# A minibinder against a PemK/MazF family toxin

The binder covered a largely hydrophobic patch of strands, bordered by helices and loops, on a type II toxin-antitoxin system PemK/MazF family toxin from Campylobacterales. All structures and binding effects here were computed rather than measured, and may be mistaken.

Target sequence: MRRGDIYLVDYGKSRNSFEFGKTRPVVIFQTDKLNYAVEEEIYNFFLVIPISTMEDIVTDEFRVKIKARGKLEKDGFAVCNSVCFIHKKYIYEKLAILTDSEIEQIERKFRDVFDM

Starting binder, 94 residues: SVKKLKKQLKKIIKEMKDVLKDPNPSPEEVREVVVRVIVALNVLMMNSSSFNPDDDEDDRELFRLVAEVNRLLDQAEERFGDDDGPFFSFFFRQ

Co-folded model of the target and the binder:
Amino acid sequence: MRRGDIYLVDYGKSRNSFEFGKTRPVVIFQTDKLNYAVEEEIYNFFLVIPISTMEDIVTDEFRVKIKARGKLEKDGFAVCNSVCFIHKKYIYEKLAILTDSEIEQIERKFRDVFDM
Amino acid sequence: SVKKLKKQLKKIIKEMKDVLKDPNPSPEEVREVVVRVIVALNVLMMNSSSFNPDDDEDDRELFRLVAEVNRLLDQAEERFGDDDGPFFSFFFRQ
Repeated sequence: MRRGDIYLVDYGKSRNSFEFGKTRPVVIFQTDKLNYAVEEEIYNFFLVIPISTMEDIVTDEFRVKIKARGKLEKDGFAVCNSVCFIHKKYIYEKLAILTDSEIEQIERKFRDVFDM
Repeated sequence: SVKKLKKQLKKIIKEMKDVLKDPNPSPEEVREVVVRVIVALNVLMMNSSSFNPDDDEDDRELFRLVAEVNRLLDQAEERFGDDDGPFFSFFFRQ
């Protein structure tokens, strides 16, 4: 699991995969140094940015368009002002990978939100 | 500087400990401190190896901070998590 991967997060009851309607794609935005700590079982969590299909409600100043690719079947937006923390146990399936350009756009908007 | 980032993270860790001691913290208070600690840890990790790649003392302190944050996040997830979904993803959609 690496920064820039798109994963499906299971929001349903733990281990109840039959409720996939409660699932959401997310961008793994966590630094790979900390992703390595997860692999070494020192750390159990991921900093993620949710992907939403709601394109008509909020200005796009904090959103980055993510076109469908791989197993990500619908276009969506990385919502860079909606930071999520999630335990590794809720991460299910890798769907796709961001381009370097998309990662750079997300980084820029994230820094604007969190004054980084 | 890495020193500044470490100090910031330690301050946020203390704030999170205070929140977790409260028997009835507001959901907003929990969400805010959790987001701040995760972002601060990620920023610190991104910057640490560029300054002292060979310094074992810096590596040991960084390891202790990662483990401490992990323990606090485990407590928060256990206490405020929801079986119907991760409570933090819902609270952080602002």

The binder's second helix lay across target L34, L47, F85 and F110, while its third ran along target I42, Y43 and F45. Each mutant was made from the incumbent, the best design up to that point, and compared with it.

## 1. L41->R/N42->M/S49->D

In helix 2, L41 rested on target L34 and Y43, and N42 hydrogen-bonded to the target's T31 backbone. Loop residue S49 grazed target K33. The mutant was predicted to bind far worse. It had no reliable pose, perhaps because it put charge on a hydrophobic patch and removed a hydrogen bond.

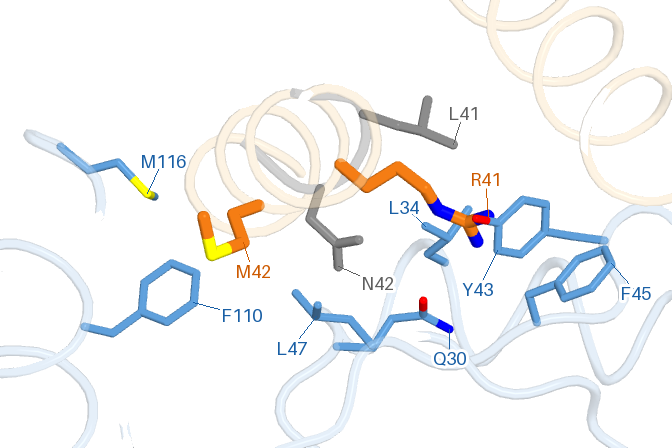
N42->M/L41->R overlaid on the earlier pose, with old side chains gray, new ones orange, and target residues including Q30, L34 and Y43 blue. In every panel, a dashed line is a polar contact in that particular model; the text counts only contacts that most of the models share.

## 2. L73->W/D74->Y/F88->Y

In helix 3, L73 sat among target Y43, F45 and F85, and D74 met target F45. Strand residue F88 touched target F85. In the model, this mutant engaged the target much less strongly than the incumbent did. No dependable placement emerged, and I suspect the larger rings crowded this aromatic surface.

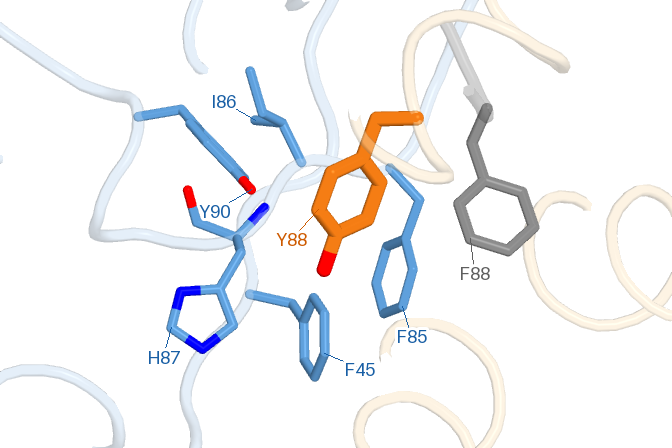
F88->Y beside target F45, F85 and H87.

## 3. D83->W/R93->D/Q94->H

Loop residue D83 brushed target K13, while R93 and Q94 had no lasting partners. Predicted binding held about steady, so the incumbent stayed. W83 reached target S14 and N16, and the binder's F92 backbone bonded to target N81, but these additions brought no evident benefit.

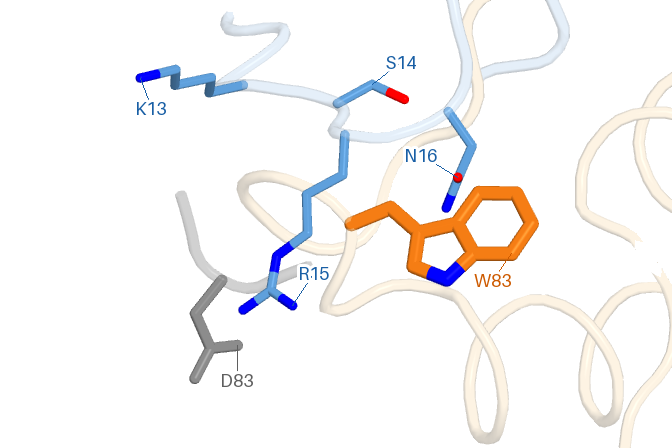
D83->W near target S14 and N16, with the old binder overlaid on the new pose.

## 4. A67->L/D74->S

In helix 3, A67 made no regular contact and D74 leaned on target F45. The mutant was predicted to bind better and became the incumbent. L67 now reached target I42, while S74 retained the contact with target F45. Either added hydrophobic contact or removal of a charge beside a ring could have helped.

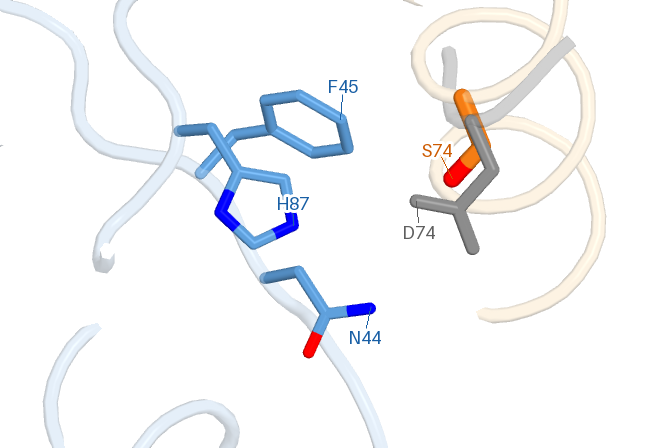
D74->S beside target N44, F45 and H87.

## 5. N42->D/Q94->N

N42 lay against target Q30, T31 and L47, bonding to the T31 backbone, and the binder's terminal Q94 was free. Modelled engagement was about as strong as the incumbent's, and neither mutation was kept. D42 preserved the hydrogen bond. Elsewhere, a salt bridge from binder E77 to target K89 may have offset lost packing on target T31 and L34.

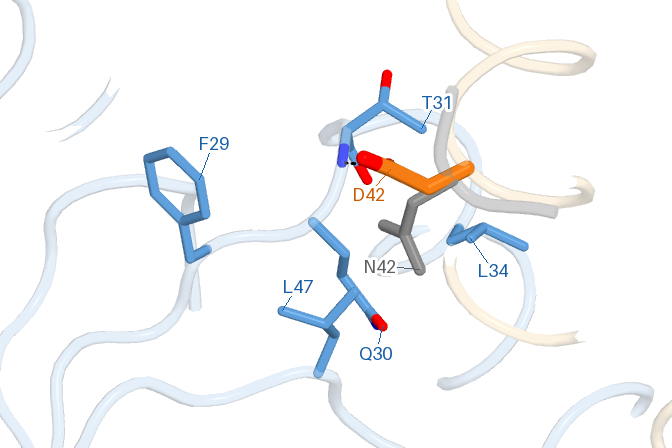
N42->D among target Q30, T31 and L47.

## 6. N70->S/F87->H/F88->Y

In helix 3, N70 touched target Y43 and bonded to the target's N44 backbone. Loop residue F87 nestled in a target pocket including Y11, V48 and I86, while binder F88 now lacked a steady partner. Predicted binding deteriorated. S70 bonded to the target's I42 backbone instead, H87 left the pocket, Y88 met target F85, and binder F92 lost target F114. The shifted bond or the lost packing could have been responsible.

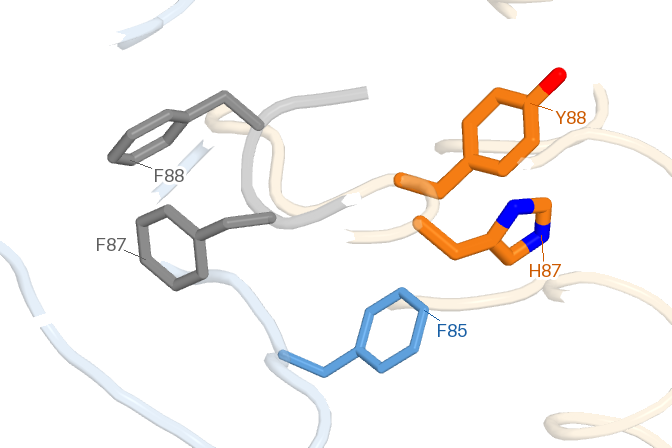
F87->H/F88->Y near target F85, with the old binder overlaid on the new pose.

## 7. M46->S/F87->Y/F91->G

M46 in helix 2 touched target T31, F87 occupied its pocket, and strand residue F91 met target S82. The mutant was expected to bind about equally well and was not retained. Both shortened residues made only glancing contact, and Y87 moved to target F85, suggesting that filling the pocket was dispensable.

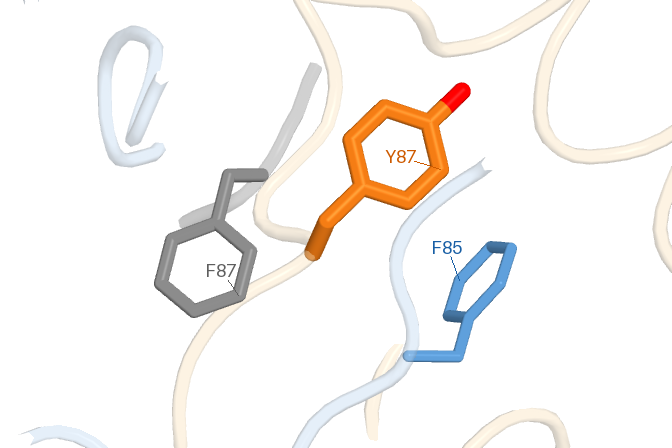
F87->Y near target F85, with the old binder overlaid on the new pose.

## 8. V35->E/M45->F/L73->Y

In helix 2, V35 contacted target V83 and F114, and M45 lay along target K33 and L34. L73 sat in the target's aromatic cluster. Computed engagement was far weaker than the incumbent's. No convincing pose remained. Burying a glutamate was a plausible cause, though either new ring might also have clashed.

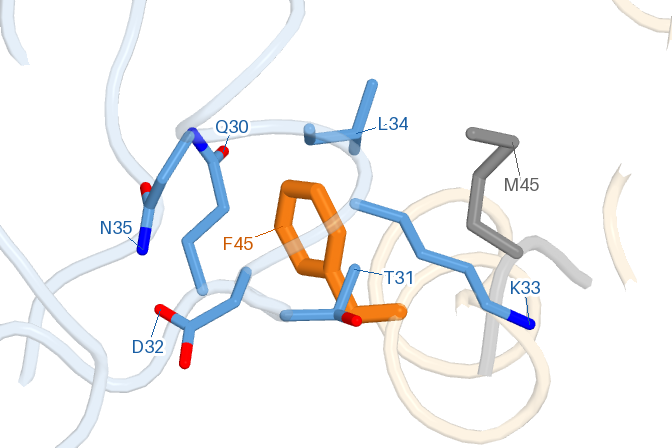
M45->F overlaid on the earlier pose, near target T31, K33 and L34.

## 9. V39->L/V43->A/M45->N

Along helix 2, V39 met target F110 and F114, V43 met target M116, and M45 bonded through its backbone to target K33. Binding declined in the prediction. L39 kept its partners, but A43 scarcely reached target M116, N45 lost the backbone bond, and binder N42 lost its bond to target T31. This end of the helix seemed to have loosened.

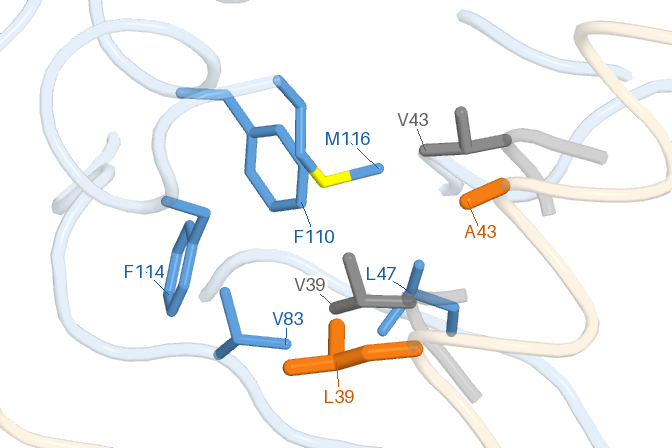
V39->L/V43->A against target F110, F114 and M116.

## 10. N70->I/D84->E

N70 held the target's N44 backbone, and loop residue D84 skimmed target N16. The mutant was predicted to bind far worse. It could not be placed reliably. Isoleucine's side chain cannot hydrogen-bond, which made it the likelier culprit.

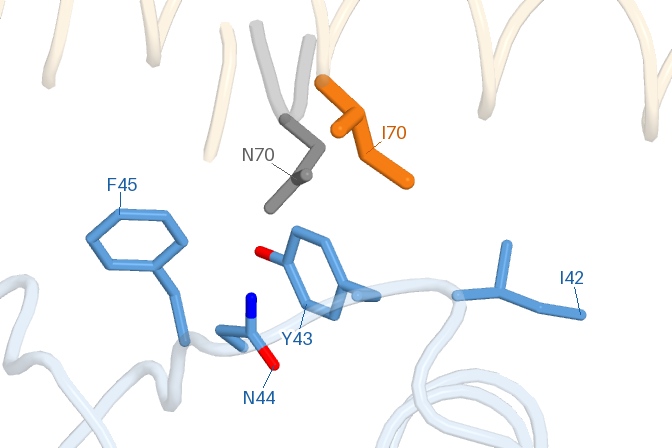
N70->I beside target I42, Y43 and N44.

## 11. V66->S/D82->E

V66 in helix 3 pressed against target L34 and Y43, whereas loop residue D82 had no stable contact. The modelled mutant engaged less strongly than the incumbent did. S66 hardly reached either partner, and E82 only brushed target R15. Lost hydrophobic packing probably outweighed a gained salt bridge between binder E77 and target K89.

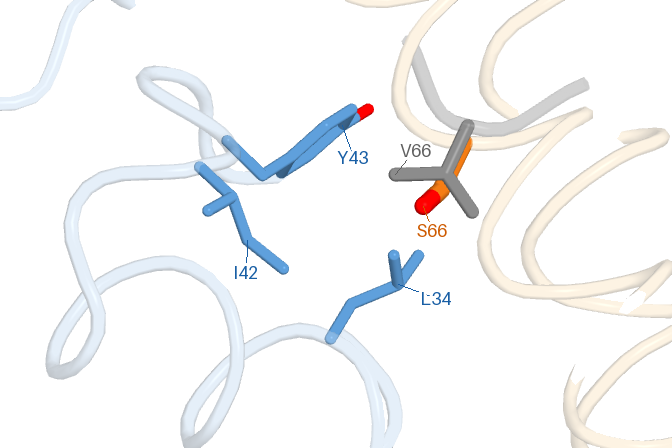
V66->S beside target L34, I42 and Y43.

## 12. V34->L/F87->W

V34 in helix 2 rested on target F85, and F87 filled the pocket beside target Y11. Predicted binding was essentially unchanged, leaving the incumbent in place. The leucine kept the valine's contact, while the tryptophan merely grazed target F85, again suggesting that the pocket contributed little.

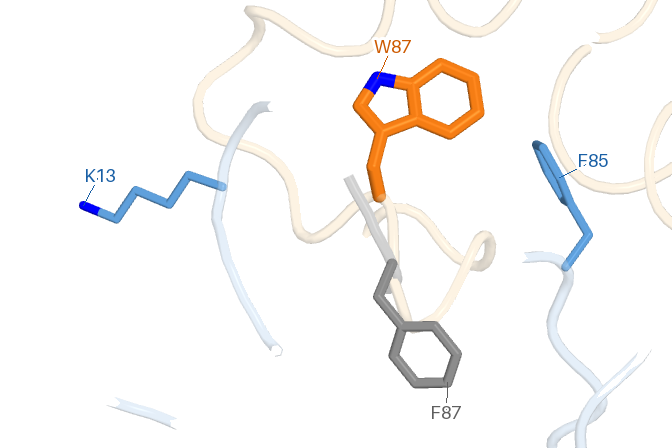
F87->W near target K13 and F85, with the old binder overlaid on the new pose.

## 13. V34->A/F87->Y/F90->Y

V34 touched target F85, F87 sat in the pocket, and strand residue F90 just reached target V83. This mutant was predicted to bind better and became the incumbent. A34 still met target F85, Y87 lay on target Y11, and binder V39 gained target L47. Binder Y90 formed a backbone-to-backbone hydrogen bond with target V83. Strand pairing or closer seating of helix 2 may have explained the gain, but no mutation was tested alone.

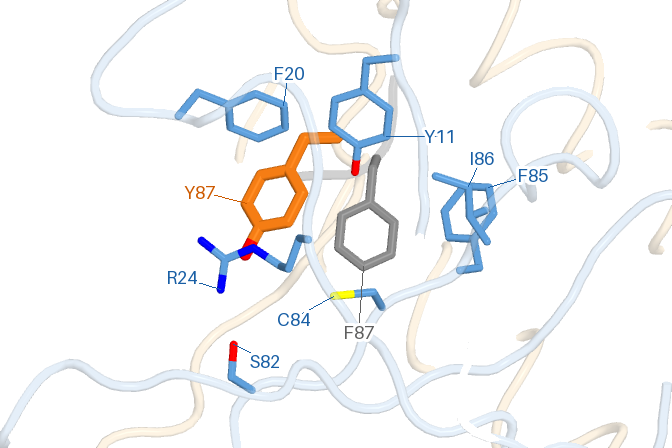
F87->Y among target Y11, C84 and I86.

## 14. N42->D/Y87->H

N42 bonded to the target's T31 backbone, and Y87 leaned on target Y11. Computed engagement roughly matched that of the incumbent, which stayed. D42 kept the bond and its packing on target Q30 and L47, probably explaining its tolerance. H87 only skimmed target V83 and C84.

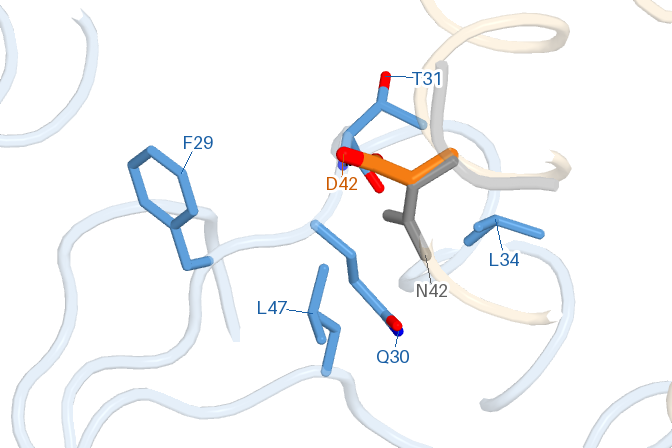
N42->D beside target Q30, T31 and L47.

## 15. N70->R/L73->R/Y90->A

N70 bonded to the target's N44 backbone, L73 contacted target F45 and F85, and binder Y90 paired with target V83. Predicted binding fell sharply. No trustworthy pose was found. Two long, charged side chains likely suited neither the backbone site nor the aromatic cluster, and alanine may have weakened the strand.

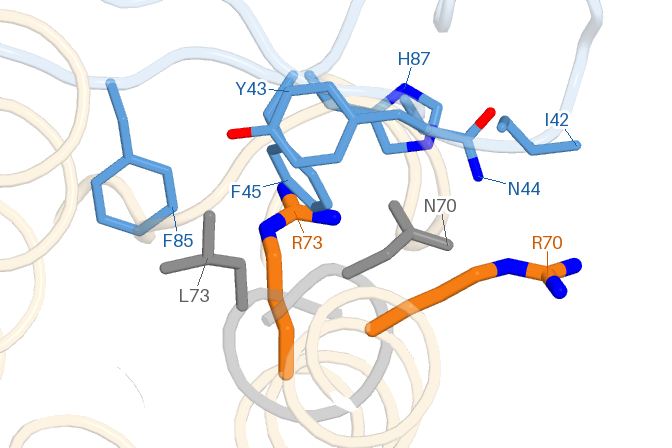
N70->R/L73->R overlaid on the earlier pose, near target N44, F45 and F85.

## 16. M46->A/Y87->H

M46 rested on target T31 and Y87 on target Y11. The mutant was expected to bind about equally well and was not adopted. A46 retained only faint contact, but H87 met target Y11, C84 and I86, and binder L67 regained target I42, possibly compensating.

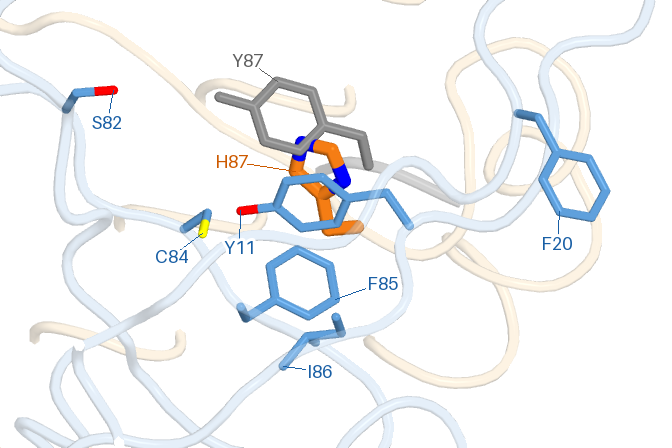
Y87->H among target Y11, C84 and I86.

## The final design and what the target wants

The best design was mutant 13, which carried V34->A/A67->L/D74->S/F87->Y/F90->Y and was predicted to bind better than the start.

Final sequence: SVKKLKKQLKKIIKEMKDVLKDPNPSPEEVREVAVRVIVALNVLMMNSSSFNPDDDEDDRELFRLVLEVNRLLSQAEERFGDDDGPYFSYFFRQ

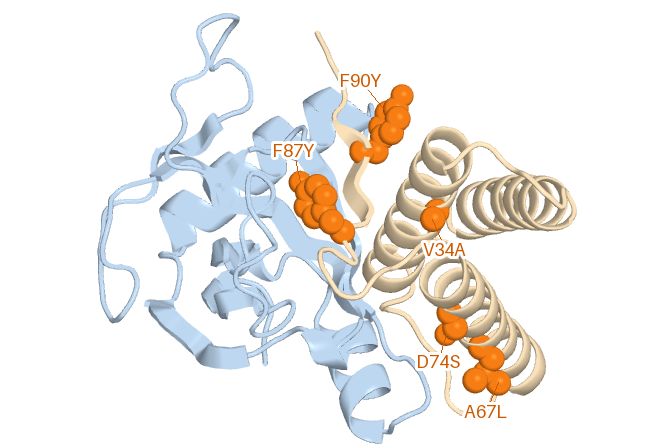
The whole final complex, with the target pale blue, the binder pale orange, and side chains that differ from the start as orange spheres.

The predictions favored moderately sized hydrophobic side chains along both helices. Binder V35, I38, V39 and V43 covered target V83, L47, F110, F114 and M116. Binder L41, M45 and V66 gathered around target L34, and binder L73 faced target F45 and F85. Leucine at binder position 67 was favored together with serine at 74, as was alanine at 34 together with tyrosines at 87 and 90.

Among polar contacts, the models favored asparagine or aspartate at binder position 42 and asparagine at 70, each bonding to the target's backbone. In the final complex, binder E77 paired with target K89, and the backbones of binder Y90 and F92 bonded to target V83 and N81. Binder positions 46 and 87 tolerated several side chains.

The predictions argued against charge at binder positions 35, 41 and 73, large rings at 73, replacing N70, and shrinking V43 or V66. Because mutations always came in groups, each of these assignments remained an inference.